# Nanobody variants against a cyanobacterial acyl carrier protein

The target is acyl carrier protein from Cyanophyceae: MSNQPLTTLEKSTITSEIVSLILANVRDIAEEQDIEISDNLDENTPLFGKHGLFDSLGLVSLVVAVEEAIADKYGVTVSLADEKAMSQKHSPYRNISSLAEYASSLIPTET

The starting nanobody, numbered sequentially along its chain: QVQLQESGGGLVQPGGSLRLSCAASGTFDSLFPIGWYRQAPGKERELVASILPGGRLYYAESVEGRFTISRDNVKNTLYLQMNSLKPEDTAMYYCRDVLYDSWGQGTQVTVSS

Computed backbone of the complex, before any changes:
């Protein structure tokens, strides 16, 4: 077991879990919309913009699916498109990693 | 890709008004946040006002009651009506569309007697 504080370990675990949630939903939405995706899909995959997987409608579908998955898994309601997204230095919608990190920041941690 | 161009800044006396415009090269997506920031010399850029999904509005405490954000989806233009201007409002004002990670080039507002 790690000697790190429980709060730090919980944050790292939550972020990893959200990356997995996003990856699964990216695959589902891409299949539904006949979007070809690489076997190398990972957290650095662009979601929107230049080289991004999705147009705005696909991205909305993903955001809604991720919000629902977070509510189901963590029991909290978050909005990934609220004013706090405006406070981010870079768009949270750029790639899977940026979306996961932003979403993780909205989930309360319990010690 | 969306390009943004701010206009409407200028020199105004305290108590005066200005209306800023931000023309977009494409349609604003109503499902993602858009808004106005400002940056005074030597300070970090701060969020001033935004339009959120569902039409909900956000204002920084320092401008609430004096500034009004709005948009025209036909003209693809975001506005900031600034009333009762104070010297503290002096800054470069930027619009941002967070979906595209896009910023405008800014328009200067100077409030001085």
């Amino acid at each position: 077991m790690s000697n790190q504080p429980l709060t730090t370990l919980e944050k790292s675990t939550i972020t990893s879990e959200i990356v997995s949630l996003i990856l699964a939903n990216v695959r589902d939405i891409a299949e539904e919309q006949d979007i070809e995706i690489s076997d190398n899909l990972d957290e650095n995959t662009p979601l929107f913009g230049k080289h991004g997987l999705f147009d705005s409608l696909g991205l909305v579908s993903l955001v809604v699916a991720v919000e629902e998955a977070i509510a189901d898994k963590y029991g909290v309601t978050v909005s990934l498109a609220d004013e706090k997204a405006m406070s981010q230095k870079h768009s949270p919608y750029r790639n899977i990693s940026s979306l996961a990190e932003y979403a993780s920041s909205l989930i309360p941690t319990e010690t | 890709q969306v390009q943004l161009q701010e206009s409407g800044g200028g020199l105004v006396q305290p108590g005066g008004s200005l209306r800023l415009s931000c023309a977009a090269s494409g349609t604003f997506d109503s499902l993602f946040p858009i808004g106005w920031y400002r940056q005074a010399p030597g300070k970090e850029r701060e969020l001033v006002a935004s339009i959120l999904p569902g039409g909900r509005l956000y204002y920084a405490e320092s401008v609430e009651g004096r500034f009004t954000i709005s948009r025209d989806n036909v003209k693809n233009t975001l506005y900031l009506q600034m009333n009762s201007l104070k010297p503290e409002d002096t800054a470069m004002y930027y619009c941002r569309d967070v979906l595209y990670d896009s910023w405008g080039q800014g328009t200067q507002v100077t409030v001085s007697s």

All structures and binding effects described here are computed predictions, not measurements.

## CDR2 and CDR3 around target M86

The first variant makes the nanobody mutations S50M, L52G and V98N. In the starting design, which serves as the reference, S50 lies against target M86 and L52 against target D82 and E83. V98 contacts target M86, S91 and Y93, with a backbone hydrogen bond to S91. Predicted binding is greatly reduced, and no reliable pose emerges. Losing two hydrophobic side chains may be responsible, as may crowding at position 50.

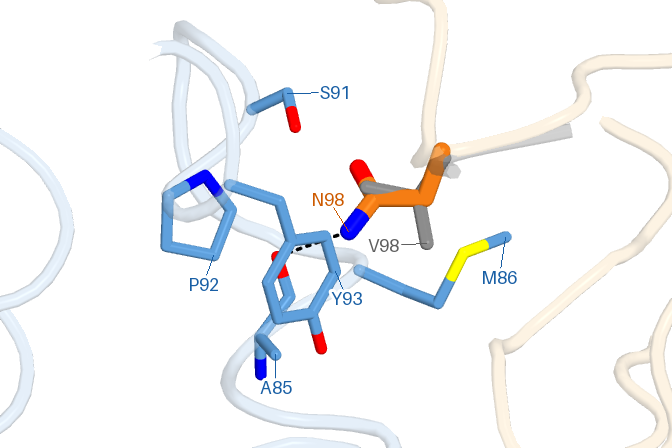
V98N beside target M86, S91 and Y93, with the old side chain gray, the new one orange and target residues blue. The close-ups each come from a single predicted structure, whose polar contacts are dashed; the text goes by what most predictions agree on, which may be fewer bonds.

D29P, L52Y and R96Y come next. D29 hydrogen-bonds to target S56, L52 rests on target D82 and E83, and R96 hydrogen-bonds to the target backbone at M86 and Q88. The result is a large reduction in predicted binding. The complex cannot be modelled with confidence, but proline and tyrosine seem poor substitutes for those hydrogen-bonding side chains.

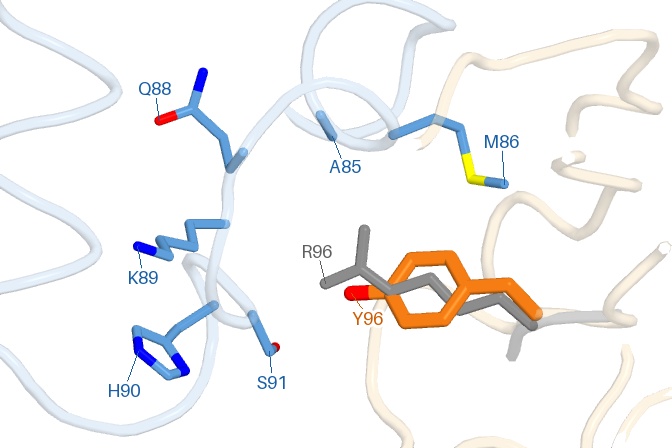
R96Y, laid onto the reference pose, near target M86 and Q88.

P53G and V98G replace a proline touching target A81 and the valine beside target M86, S91 and Y93. Predicted binding is reduced, and the pose is uncertain. Glycines remove packing surface and loosen loops, either of which could account for this.

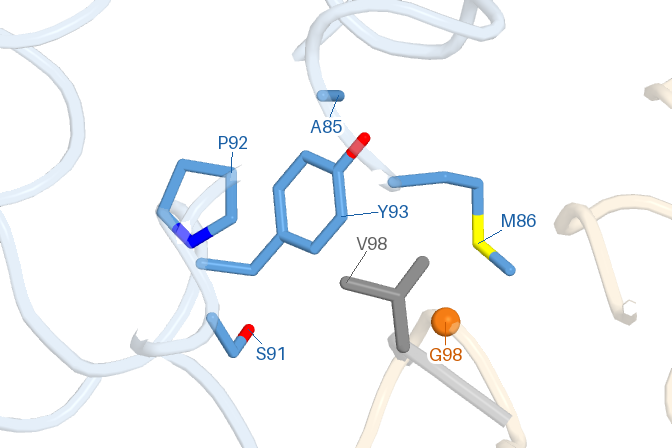
V98G near target M86, S91 and Y93.

Another variant combines G35V, R56K and D101S. G35 only grazes target M86, R56 forms a salt bridge with target D82, and D101 contacts target H90 and S91, hydrogen-bonding to the latter's backbone. Predicted binding drops sharply, with no dependable pose. Valine may not fit where glycine sits, or serine may be too short to replace the aspartate.

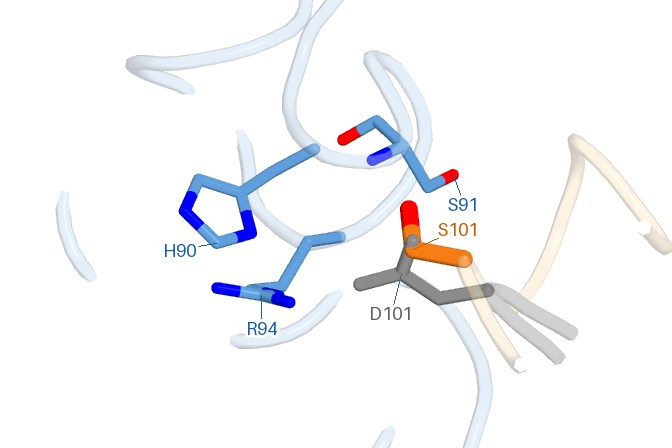
D101S, placed on the reference pose, with target H90, S91 and R94.

## Packing across the three CDR loops

L31I, G54L and V98L enter together. L31 touches target V60, G54 has no consistent partner, and V98 sits against target M86, S91 and Y93. Predicted binding is improved, and this variant becomes the reference. I31 still meets V60, and L54 has no lasting contact. L98 keeps the valine's interactions and also reaches target A85 and P92, while the salt bridge from nanobody R56 to target D82 disappears. Fuller packing by L98 is a plausible explanation, although the mutation is not tested alone.

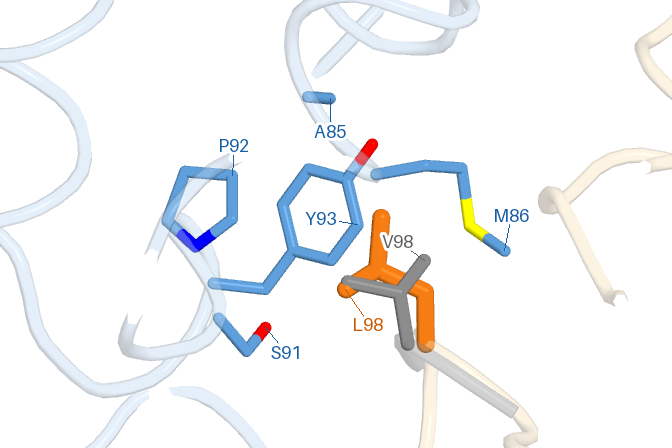
V98L among target A85, M86, S91, P92 and Y93.

S50D and L99F alter the serine next to target M86 and a leucine that now touches target F48 and L59. Predicted binding is strongly reduced, and no convincing pose is found. A charge beside methionine is probably costly, and the phenyl ring may be too bulky.

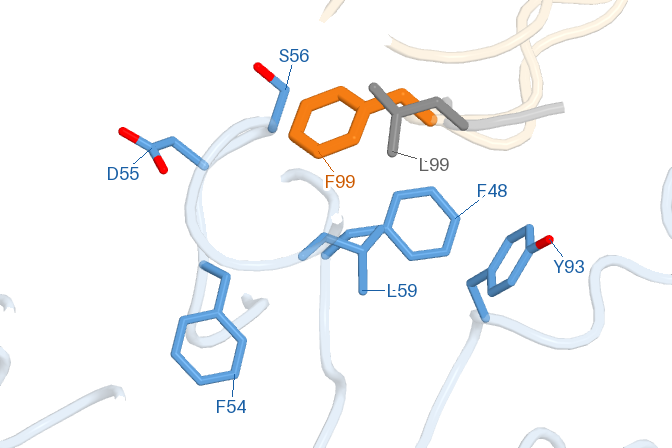
L99F near target F48, L59 and Y93.

In Y58H with L99I, the outgoing tyrosine lies on target E83 and the leucine on target F48 and L59. Predicted binding is essentially unchanged, so the reference stays. H58 and I99 keep the same partners, suggesting that another ring and another aliphatic side chain can do the same jobs.

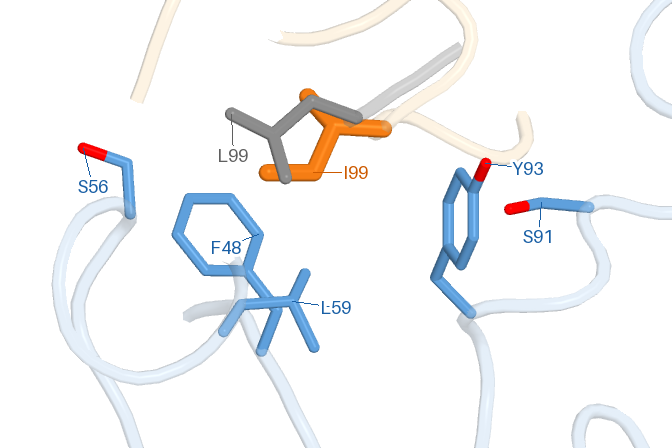
L99I with target F48 and L59.

D29E, S50Y and L99E change the hydrogen-bond partner of target S56, the neighbor of target M86, and the leucine against target F48 and L59. A steep reduction in predicted binding follows, without a trustworthy pose. Tyrosine may overfill position 50, and glutamate would bring charge to a hydrophobic patch.

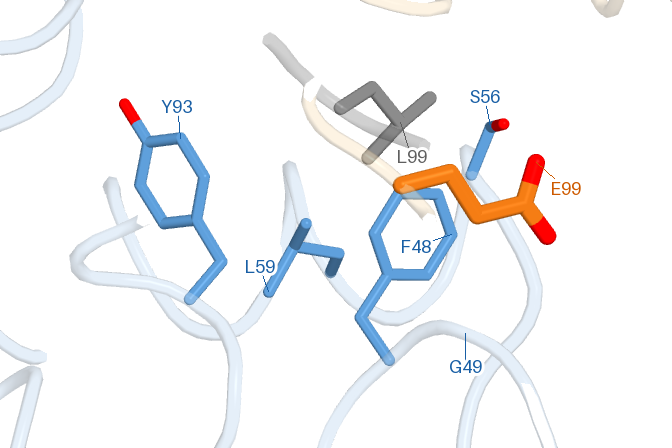
L99E near target F48, L59 and Y93.

The next mutations are P33R, L52I and Y58R. P33 contacts target A81 and M86, L52 target D82 and E83, and Y58 target E83. Predicted binding is much reduced, and the nanobody has no well-defined placement. Arginines might seem to suit the nearby acidic residues, but here their bulk and the cost of burying charge may outweigh any attraction.

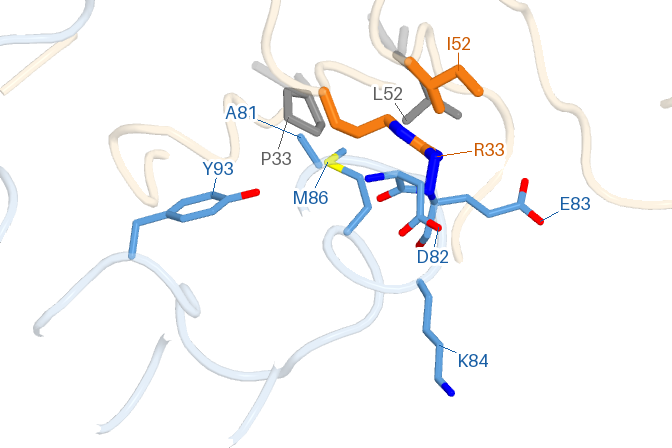
P33R and L52I near target A81, D82, E83 and M86.

## The edge of CDR1 and the base of CDR3

F28D and S30N change two CDR1 residues that make no sustained contact with the target. Predicted binding is improved, and both mutations pass into the new reference. Neither D28 nor N30 settles against the target, so direct contacts do not explain the gain. An effect on loop shape is possible.

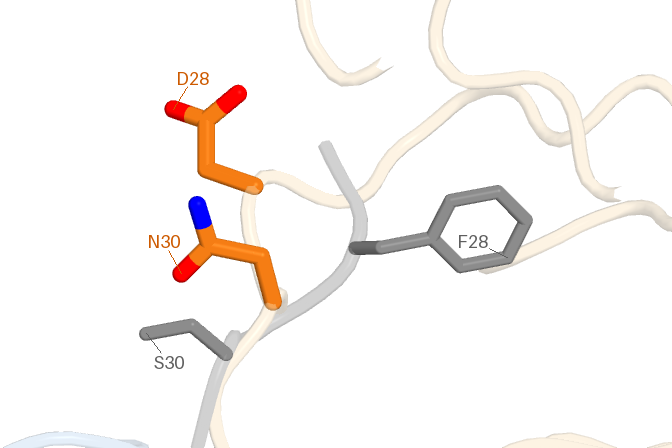
F28D and S30N, with the old nanobody laid onto the new pose and no target residue close enough to draw.

Y58R is then paired with D101N. Y58 rests on target E83, while D101 hydrogen-bonds to the backbone of target S91 and, in this reference, forms a salt bridge with target R94. Predicted binding falls a long way, leaving no reliable pose. Asparagine keeps the aspartate's shape but not its charge, which may matter. However, Y58R also appears in an earlier large loss and could be the cause.

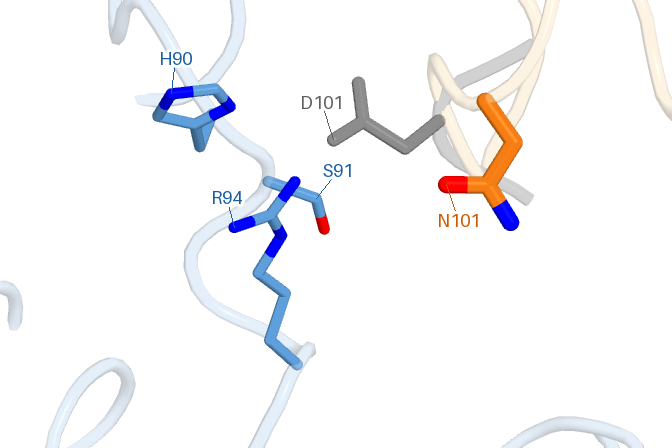
D101N, overlaid on the reference pose, near target H90, S91 and R94.

I34Y, Y58N and D101Y replace a residue that brushes target M86, the ring on target E83, and the aspartate engaging target S91 and R94. Here too, predicted binding is greatly reduced and the pose is unresolved. Two added rings may cause crowding, and the polar interactions of D101 are unlikely to survive.

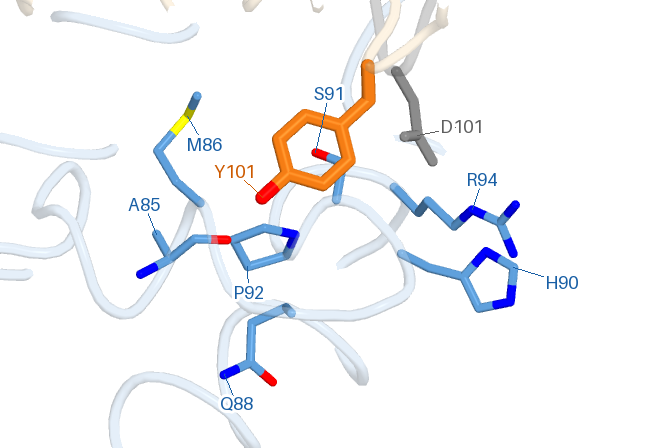
D101Y, laid onto the reference pose, with target H90, S91 and R94.

## CDR1 and CDR3 near target F48 and L59

F32H, S50R and L99E affect the phenylalanine against target L59, V60 and Y93, the serine by target M86, and the leucine on target F48. The variant shows heavily reduced predicted binding and no credible pose. Each mutation puts a polar or charged group against a nonpolar surface, a likely mismatch. Methionine, aspartate, tyrosine and arginine at position 50 have now all accompanied large losses, though always alongside other mutations.

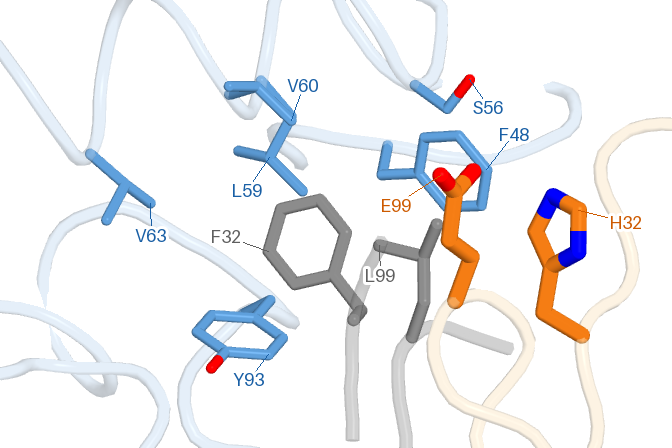
L99E and F32H, placed on the reference pose, near target F48, L59, V60 and Y93.

L98I and L99G change neighboring leucines. L98 contacts target A85, M86, S91, P92 and Y93, and L99 touches target F48. Predicted binding is about the same, and the reference is kept. I98 no longer reaches A85 or P92, and G99 scarcely meets F48. Nanobody F32 picks up target F48 and nanobody Y100 picks up target G49, while the packing of I31 and P33 and the D101 salt bridge are lost. The rearrangement may compensate, so leucine does not appear indispensable at either position.

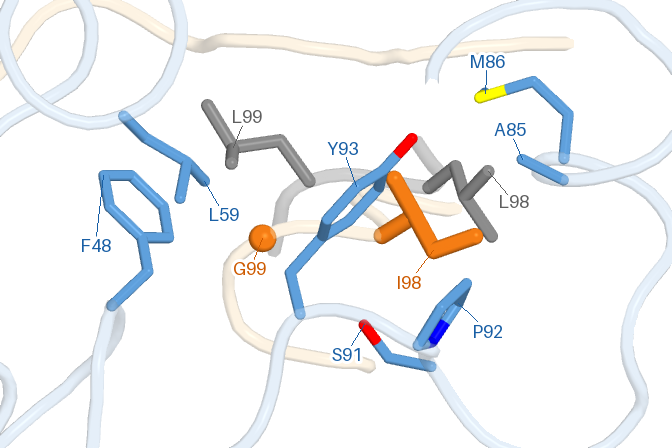
L98I and L99G with target F48, A85, M86, P92 and Y93.

L52K and Y100F replace the leucine on target D82 and E83 and the tyrosine on target F48. Predicted binding is markedly reduced, with no secure pose. Y100F removes only a hydroxyl, which makes lysine the likelier culprit despite its acidic neighbors, but the two are not separated here.

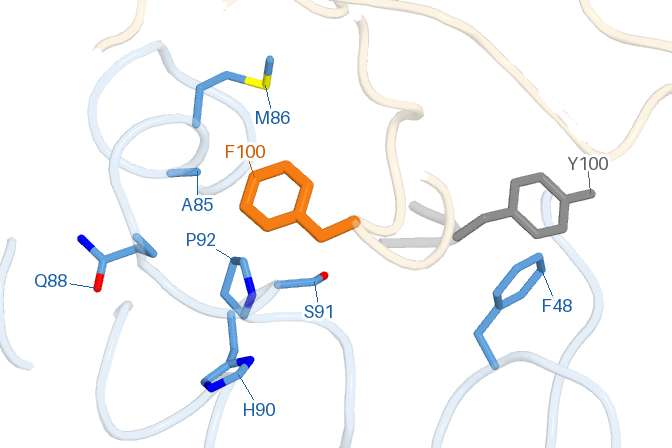
Y100F, overlaid on the reference pose, with target F48, H90 and S91.

Y58F and D101Q again change the ring on target E83 and the aspartate bonded to target S91 and R94. Predicted binding is reduced. F58 keeps its contact, but Q101 loses the aspartate's partners and only skims target F48 and G49. Nanobody R96 loses its hydrogen bonds to the target backbone, and nanobody Y37 its packing on target M86, although L98 gains target A81. The pattern suggests that D101 helps hold CDR3 in place.

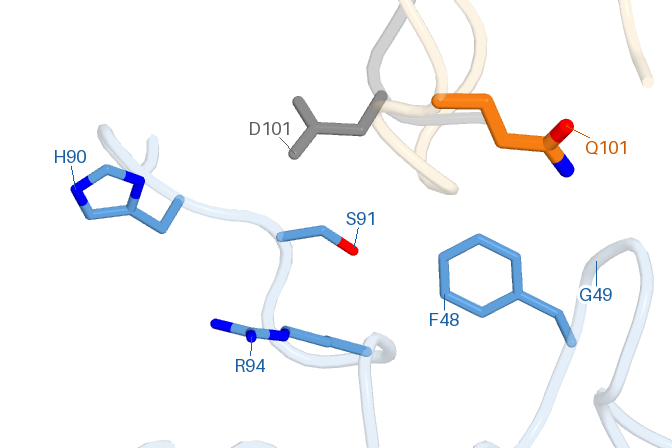
D101Q with target F48, G49, H90, S91 and R94.

## CDR1 and CDR2 at target A81 and D82

P33M and L52H replace the proline on target A81 and M86 and the leucine on target D82 and E83. The pair improves predicted binding, and this variant becomes the reference. M33 keeps the proline's partners and adds D82, while H52 shifts to A81 and hydrogen-bonds to its backbone. Nanobody P53 now meets target V60, and D101 hydrogen-bonds to target H90, though the I31 contact and the D101 salt bridge go. The longer methionine and the new hydrogen bonds may both contribute.

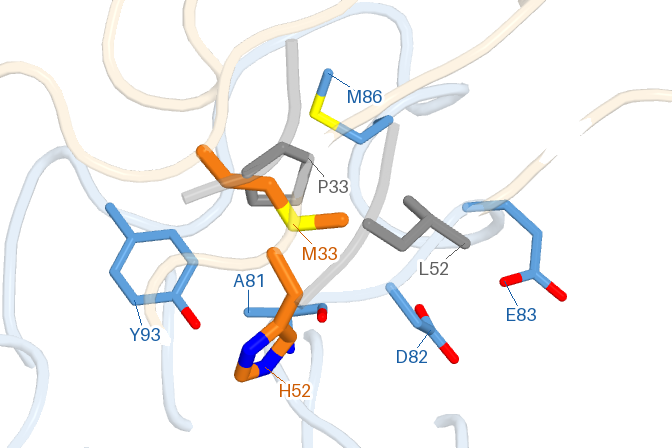
P33M and L52H beside target A81, D82, E83 and M86.

M33L comes with Y100F. M33 spans target A81, D82 and M86, and Y100 lies on target F48. Predicted binding is reduced. F100 still touches F48, but L33 falls short of D82, and added contacts between nanobody D29 and target S56 do not offset the loss. Methionine's unbranched reach probably fits better.

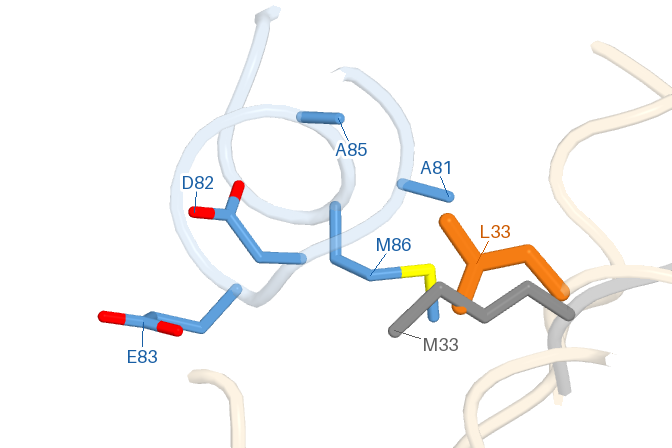
M33L near target A81, D82 and M86.

I34Q, H52L and Y100F change a residue with only a glancing contact to target M86, the histidine bonded to target A81, and the tyrosine on target F48. Predicted binding is effectively unchanged, and the reference stands. Q34 and F100 keep the old contacts, while L52 moves to target D82. The hydrogen bond to A81 goes, as do the contacts of nanobody P53 with target V60 and of D101 with target H90. Y100F thus looks tolerable and H52 dispensable, which points, without proof, to M33 as the source of the earlier gain.

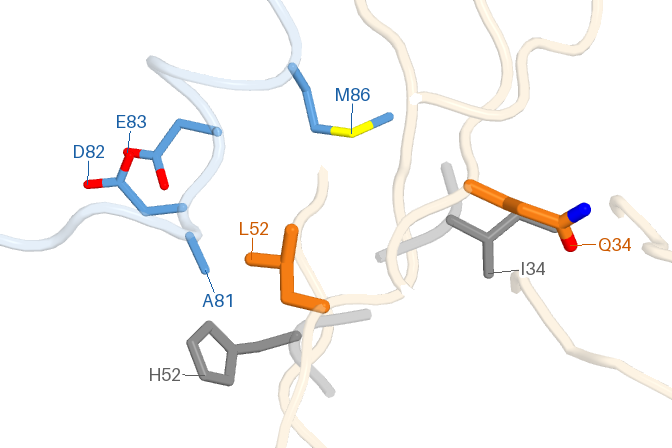
H52L and I34Q with target A81, D82, E83 and M86.

## The resulting interface

The best design overall carries F28D, S30N, L31I, P33M, L52H, G54L and V98L. Its predicted binding is greatly improved over the start, and its modelled interface is moderately confident.

Its sequence is: QVQLQESGGGLVQPGGSLRLSCAASGTDDNIFMIGWYRQAPGKERELVASIHPLGRLYYAESVEGRFTISRDNVKNTLYLQMNSLKPEDTAMYYCRDLLYDSWGQGTQVTVSS

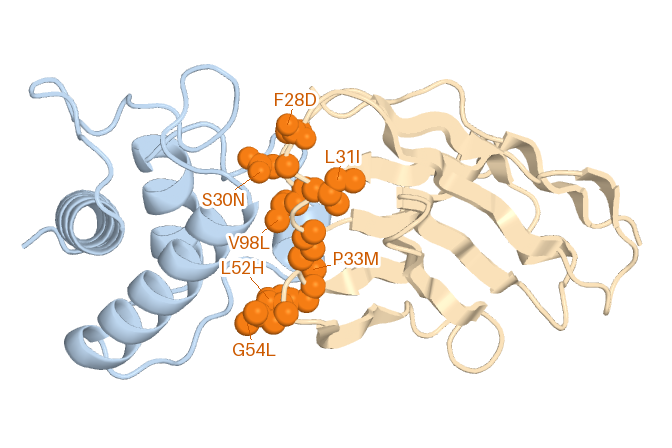
The whole final complex, with the target pale blue, the nanobody pale orange and the side chains that differ from the start as orange spheres.

The predictions favor a largely hydrophobic enclosure for target M86, built from nanobody M33, Y37, L47 and L98, with Y37 and R96 hydrogen-bonding to its backbone. Position 33 appears to want a long, flexible, uncharged side chain. Position 98 suits an aliphatic one, which also reaches target Y93.

Target F48, L59, V60 and Y93 form another nonpolar surface, covered by nanobody F32, P53, L54, L99 and Y100. Position 99 tolerates isoleucine, and even glycine alongside L98I, while position 100 accepts either tyrosine or phenylalanine. At the polar rim, the models favor aspartate at 101 facing target H90 and S91, a ring at 58 over target E83, and histidine or leucine at 52.

Since every variant combines mutations, the cautions are inferences. The predictions argue against enlarging or charging S50, putting glutamate at 99, replacing D101, or placing arginine or lysine at 33, 52 or 58 simply because the target is acidic nearby.